# Side-chain swaps in a minibinder against a histidine kinase

A helical methionine, set among leucines and alanines and bordered by acidic residues, marked the binding site on this target, a histidine kinase from Pseudomonadaceae.

Target sequence, possibly a single domain: MASALRLNTLLNRQFQPDDRLLDTLRNELKLLDGLCRTLGVSELSSFVDTTALELQAAVAMLDDEAKKAVPEPDPQTGQIWGIEDVSWQPVAAGMSTLEALQHHLRKSPHSGLNSNKVRDLLEELDYCISTLAPLETEGAQFHLAVDESGQR

Starting 91-residue binder: DEEDEEDERLLEIFRALIERLKNRGVFDDEQLERLKELIKKFANGDESMEELQEDLEELRASASGDPVFRRYIKIMLIIIEVFIKIRRKRR

The two are predicted to dock like this:
């Protein structure tokens, strides 16, 4: 029903999507951005890419004939956008935000989040950190894409 | 006129994209105003779809340092190419 975030990574011009859907990070994104500001790190939303979502919305305004004229998917991405068309951020910058959020949420209860939400957020943060940390030394880039796959 | 209806539909999509771009907090108001001027020229009949496409390509190329703005121009370029293809097939 709700949308999610998905990690995309770029290493040596190779695009790599990830199968994990990060729905709790997506749902709490505004709250997490507020925490980022308090903690003095980049907002989590600054790593979010909405290109696929915005293209999908624009294509949905086309009639059926026009939809057939939409360009073929890019072989590198499997999407109608290429790697140059979306924003990429250094893994190191994302790690600073993700680790600050993880550290803070482990230490402090929050009036806006129940314990189930905190647990879910920490699991998703741990997944992101575990996935990105080994790529940091490789010079990889990443973003968090808005993903509505499986949704209509 | 079919071409007038196609132009209106393209403009509807572009205006929706501009509104979303504005809500993302673009930091270079000069580039946004240049984009609005290009769309106005097309809406007034002063430019064709092909001329607007060329101007959008130039605007995107000159928009260094604003990846959100460049992304929305790319989306616009994909959409206008669809309309140009349809118009050419119908001729």

The binder met the site mainly through helix 4, supported by helix 1. All structures and outcomes described here were computed rather than measured. Each candidate carried three swaps in the binder and was compared with its parent, the best design up to that point.

## Candidate 1

With Arg9 to Tyr, Arg20 to Tyr and Ile75 to Val in place, the binder was predicted to bind far worse. No reliable complex emerged. In the parent, Arg9 formed a salt bridge with target Asp63, and Ile75 lay against target Glu54 and Leu55. Removing two positive charges near an acidic surface, or shortening a packed side chain, may have been responsible.

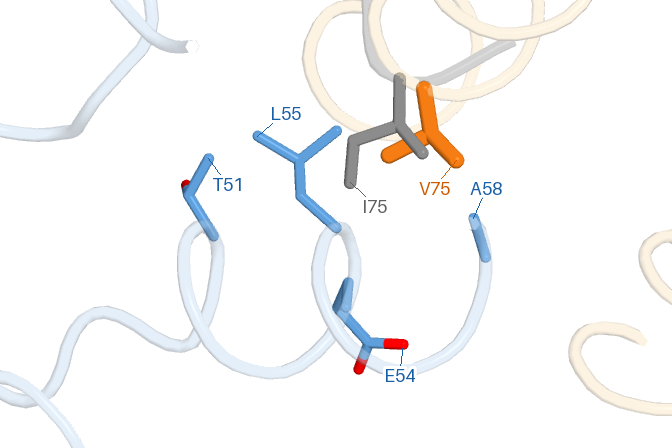
Ile75 to Val near target Glu54 and Leu55, with the old side chain gray, the new one orange and target residues blue. The close-ups each come from a single predicted structure, whose polar contacts are dashed; a bond that most other predictions lack is treated as absent in the text.

## Candidate 2

The Pro67 to Val, Lys74 to His and Ile79 to Leu variant was expected to bind more weakly than the parent. Val67 rested on target Ser87, and Leu79 still met target Ala58 and Leu62. His74, usually neutral, offered target Asp85 a hydrogen bond instead of a salt bridge, although the contacts singled out no cause.

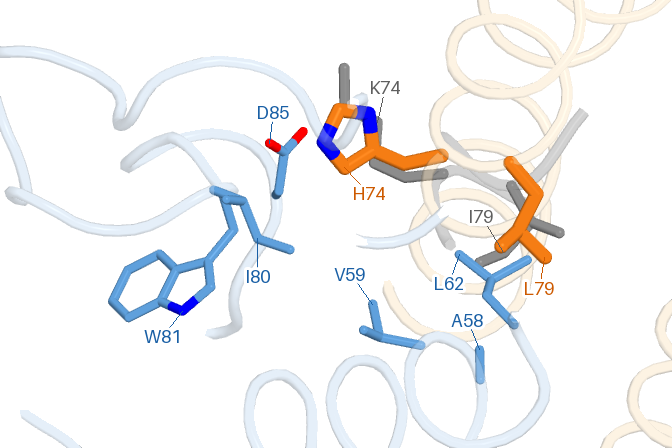
Lys74 to His and Ile79 to Leu, with target Ala58, Leu62 and Asp85.

## Candidate 3

Owing to Glu12 to Arg, Ile13 to Glu and Ile86 to Val, the modelled complex weakened greatly and lost any dependable arrangement. Ile13 on helix 1 had covered target Met61, and a carboxylate was probably a poor partner for that nonpolar side chain. The starting design remained the parent.

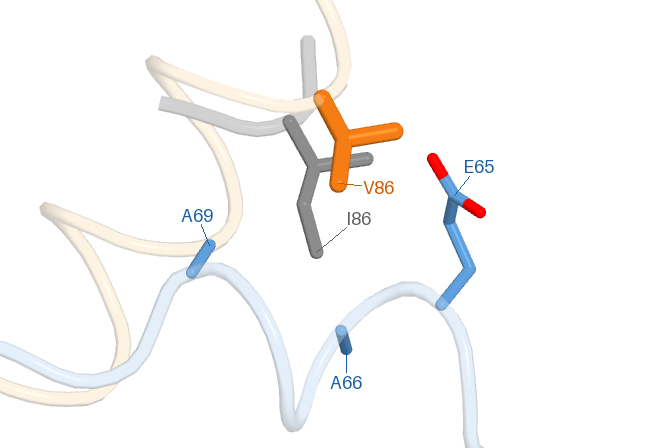
Ile86 to Val beside target Glu65, Ala66 and Ala69.

## Candidate 4

Predicted engagement of the target by the Lys74 to Asn, Val82 to Ile and Phe83 to Tyr variant intensified. The larger Ile82 kept target Ala66, Ala69 and Val70 and reached Pro71. Tyr83 stayed on target Leu62, adding contact with Ala66 and a hydrogen bond to Asp63. Asn74 bonded to the backbone of target Asp85, suggesting that the lysine's salt bridge was dispensable. All three swaps were carried forward.

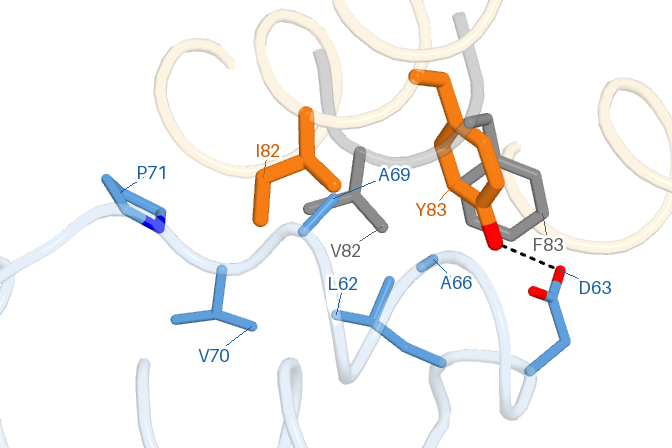
Val82 to Ile and Phe83 to Tyr, with target Leu62, Asp63, Ala66 and Pro71.

## Candidate 5

Ala16 to Phe, Leu38 to Ile and Ile86 to Val were evaluated next, and gave a tighter predicted binder, which became the parent. Phe16 covered target Ala57 as well as Met61, a plausible gain in nonpolar packing. Ile38 on helix 2 made no lasting target contact. Val86 kept target Glu65 and Ala66 but released Ala69; its acceptance here cast suspicion on the helix 1 swaps of candidate 3.

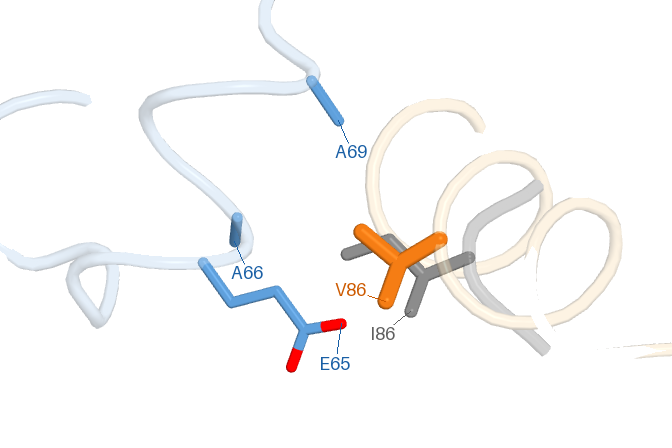
Ile86 to Val, shown with target Glu65, Ala66 and Ala69.

## Candidate 6

With Arg20 to Lys, Ile82 to Glu and Val86 to Asn in place, computed binding was far worse, and the binder could not be placed reliably. Ile82 had nestled among target Leu62, Ala66, Ala69, Val70 and Pro71, where burying a charge would probably be costly. The swaps also put Arg20's salt bridge to target Glu54 at risk.

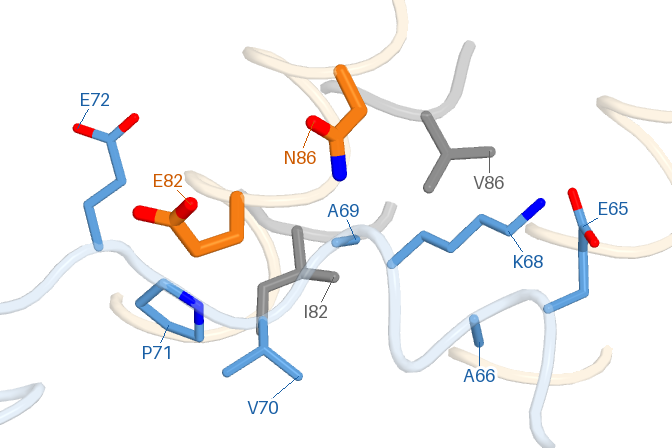
Ile82 to Glu and Val86 to Asn near target Glu65, Ala66, Ala69 and Val70.

## Candidate 7

The Tyr72 to Leu, Ile75 to Gln and Arg90 to His variant was expected to show weaker binding than the parent. Leu72 lost the tyrosine's hold on target Glu54. Gln75 hydrogen-bonded to that glutamate but brought a polar amide beside target Leu55, while His90 exchanged a salt bridge with target Glu65 for a hydrogen bond and packing. The new contacts apparently did not compensate.

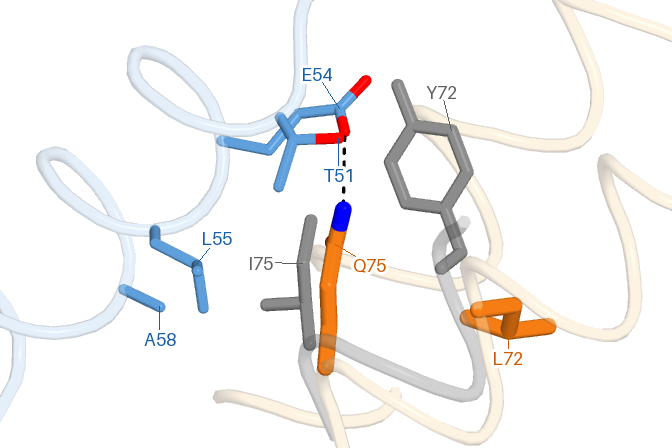
Ile75 to Gln and Tyr72 to Leu, with target Thr51, Glu54 and Leu55.

## Candidate 8

Owing to Glu12 to Lys, Arg71 to Ser and Ile79 to Trp, the predicted complex weakened sharply, leaving no trustworthy structure. Serine was probably too short to replace Arg71, which had paired with target Asp49, hydrogen-bonded to Thr50 and leaned on Thr51. Tryptophan may also have been too bulky against target Ala58.

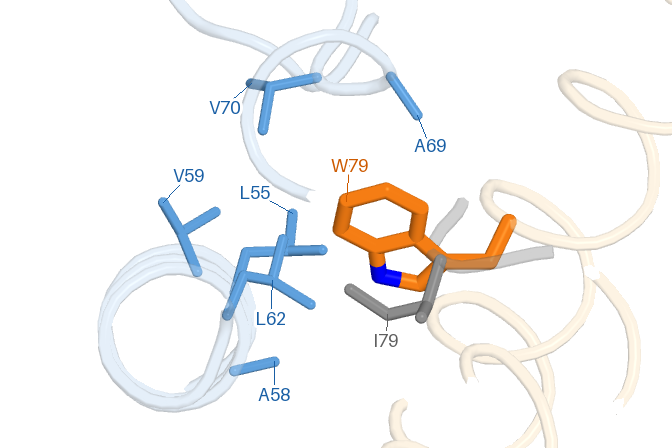
Ile79 to Trp among target Leu55, Ala58, Val59 and Leu62.

## Candidate 9

Modelled engagement by the Arg24 to His, Tyr72 to Phe and Asn74 to Phe variant grew stronger. Phe74 gave up a backbone hydrogen bond but spread across target Thr51, Trp81 and Asp85, suggesting that this patch suited an aromatic ring. Phe72 stayed against target Glu54 without the tyrosine's hydrogen bond, and His24 only grazed the target. This candidate became the parent.

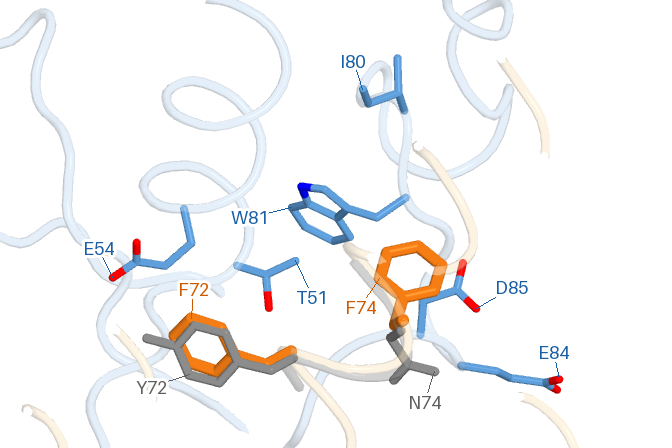
Asn74 to Phe and Tyr72 to Phe, with target Thr51, Glu54, Trp81 and Asp85.

## Candidate 10

The swaps under evaluation were Arg9 to Asn, Phe16 to Met and Leu17 to Lys, and the result was a far looser predicted binder. Asn9 preserved the bond to the backbone of target Met61, but Met16 lost target Ala57. Lys17 left target Ala58 for the backbone of Glu54, and binder Ile13 lost target Ala58 and Leu62. The nonpolar face of helix 1 seemed to have loosened.

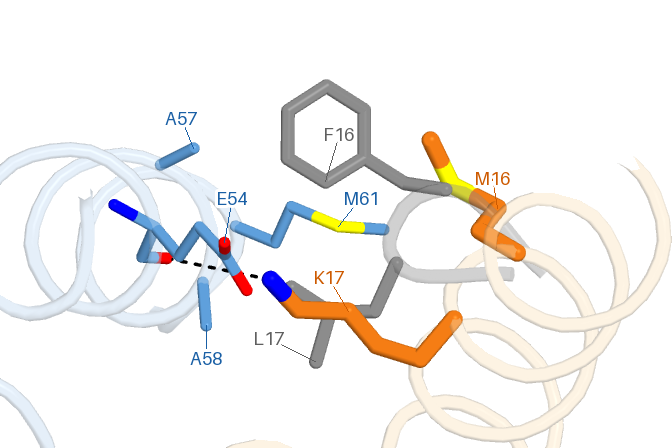
Phe16 to Met and Leu17 to Lys, with target Glu54, Ala57, Ala58 and Met61.

## Candidate 11

With Glu12 to Arg, Phe74 to Met and Val86 to Leu in place, the binder was predicted to bind far worse. Met74 retained target Asp85 but lost Thr51 and Trp81, and Arg12 scarcely reached target Met61, where the glutamate had rested. Leu86 added target Ala69, apparently too little to offset these losses.

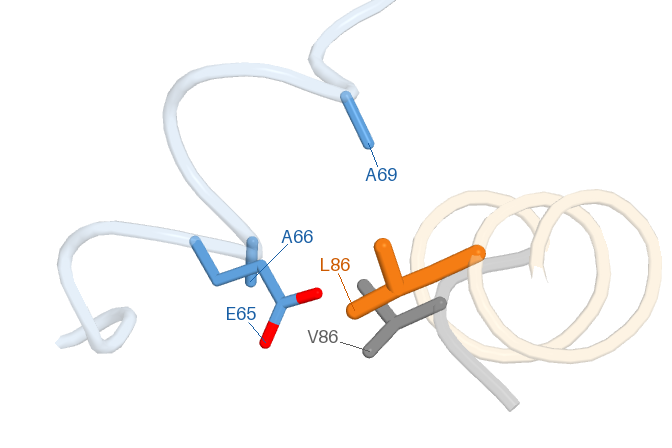
Val86 to Leu beside target Glu65, Ala66 and Ala69.

## Candidate 12

The Phe74 to Tyr, Ile75 to Asp and Arg90 to Gly variant was expected to bind much more weakly than the parent. Asp75 placed a negative charge next to target Glu54, a likely repulsion. Tyr74 hydrogen-bonded to target Asp85 but left Thr51 and Trp81, and Gly90 removed the salt bridge to target Glu65.

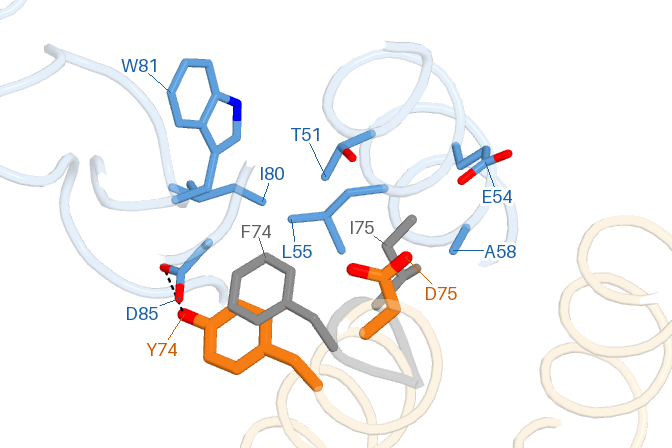
Phe74 to Tyr and Ile75 to Asp near target Glu54, Leu55, Trp81 and Asp85.

## Candidate 13

Owing to Glu12 to Ile, Arg60 to Asp and Ile79 to Arg, the computed complex weakened greatly, and its geometry became uncertain. Arg79 put a long, charged side chain where isoleucine had met target Ala58 and Leu62. On helix 3, Arg60 had bonded to the backbone of target Asp85, a residue that aspartate might instead repel.

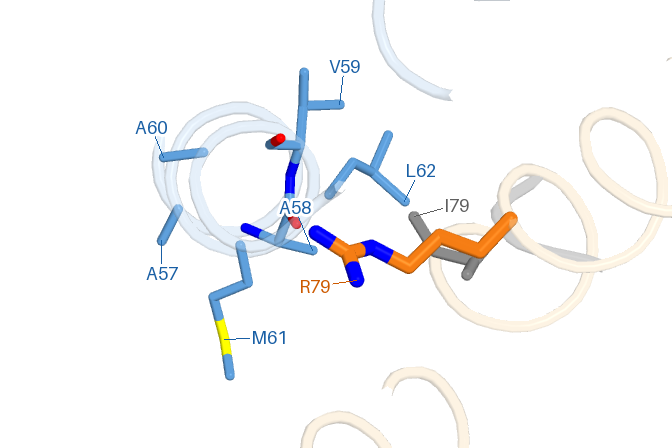
Ile79 to Arg, with the variant laid onto the parent's pose, near target Ala58, Val59 and Leu62.

## Candidate 14

Predicted engagement by the Leu17 to Ile, Phe74 to Asn and Ile78 to Arg variant waned. Arg78 gained a salt bridge with target Asp85 but abandoned Leu55. Asn74 only brushed target Asp85, as Ile17 did target Ala58. An added charge pair seemed a poor exchange for the lost packing.

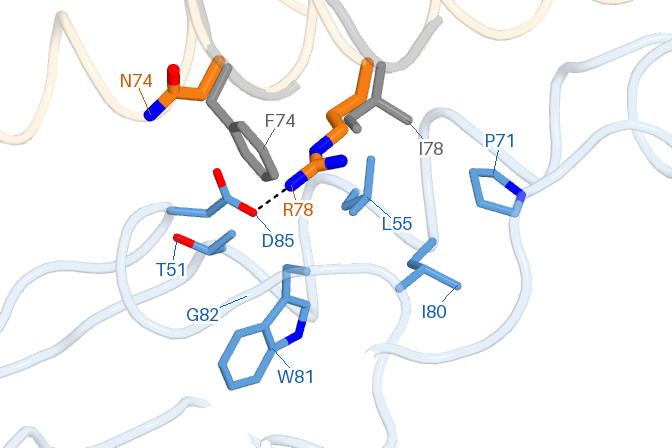
Ile78 to Arg and Phe74 to Asn, with target Leu55, Trp81 and Asp85.

## Candidate 15

Phe72 to Asn, Tyr83 to Val and Arg90 to His were evaluated together, giving a far looser predicted binder. Asn72 no longer held target Glu54. Val83 hardly reached target Leu62 and lost Asp63 and Ala66, while His90 again gave up the salt bridge to target Glu65. Removing both rings probably left too little surface in contact.

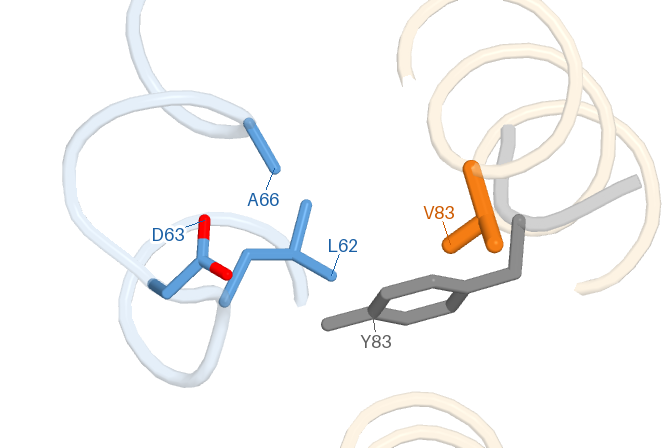
Tyr83 to Val beside target Leu62, Asp63 and Ala66.

## What the target wants from a binder

Candidate 9 was the best design overall, with a confidently modelled interface and far better predicted binding than the start. It had accumulated Phe16, His24, Ile38, Phe72, Phe74, Ile82, Tyr83 and Val86.

Final sequence: DEEDEEDERLLEIFRFLIERLKNHGVFDDEQLERLKEIIKKFANGDESMEELQEDLEELRASASGDPVFRRFIFIMLIIIEIYIKVRRKRR

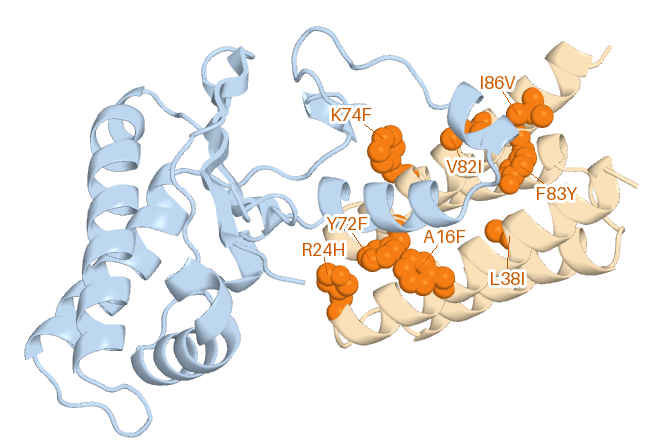
The final complex, with the target pale blue, the binder pale orange and side chains that differ from the start as orange spheres.

Because swaps always came in groups, preferences at single positions remained inferences. The predictions favored a nonpolar core on helix 4, with Ile75, Ile78, Ile79 and Ile82 covering the target from Leu55 to Pro71. On helix 1, they favored Ile13, Phe16 and Leu17 over target Ala57, Ala58 and Met61. Aromatic rings suited the flanks: Phe72 on target Glu54, Phe74 against target Thr51 and Trp81, and Tyr83 at target Leu62 and Asp63. Around the rim, the favored design kept Arg20, Arg71 and Arg90 paired with target Glu54, Asp49 and Glu65, respectively.

The predictions disfavored candidates that put charge at binder positions 13, 17, 75, 78, 79 or 82, reshaped Ile75 or Ile79, replaced the interface rings with smaller side chains, or removed those rim arginines.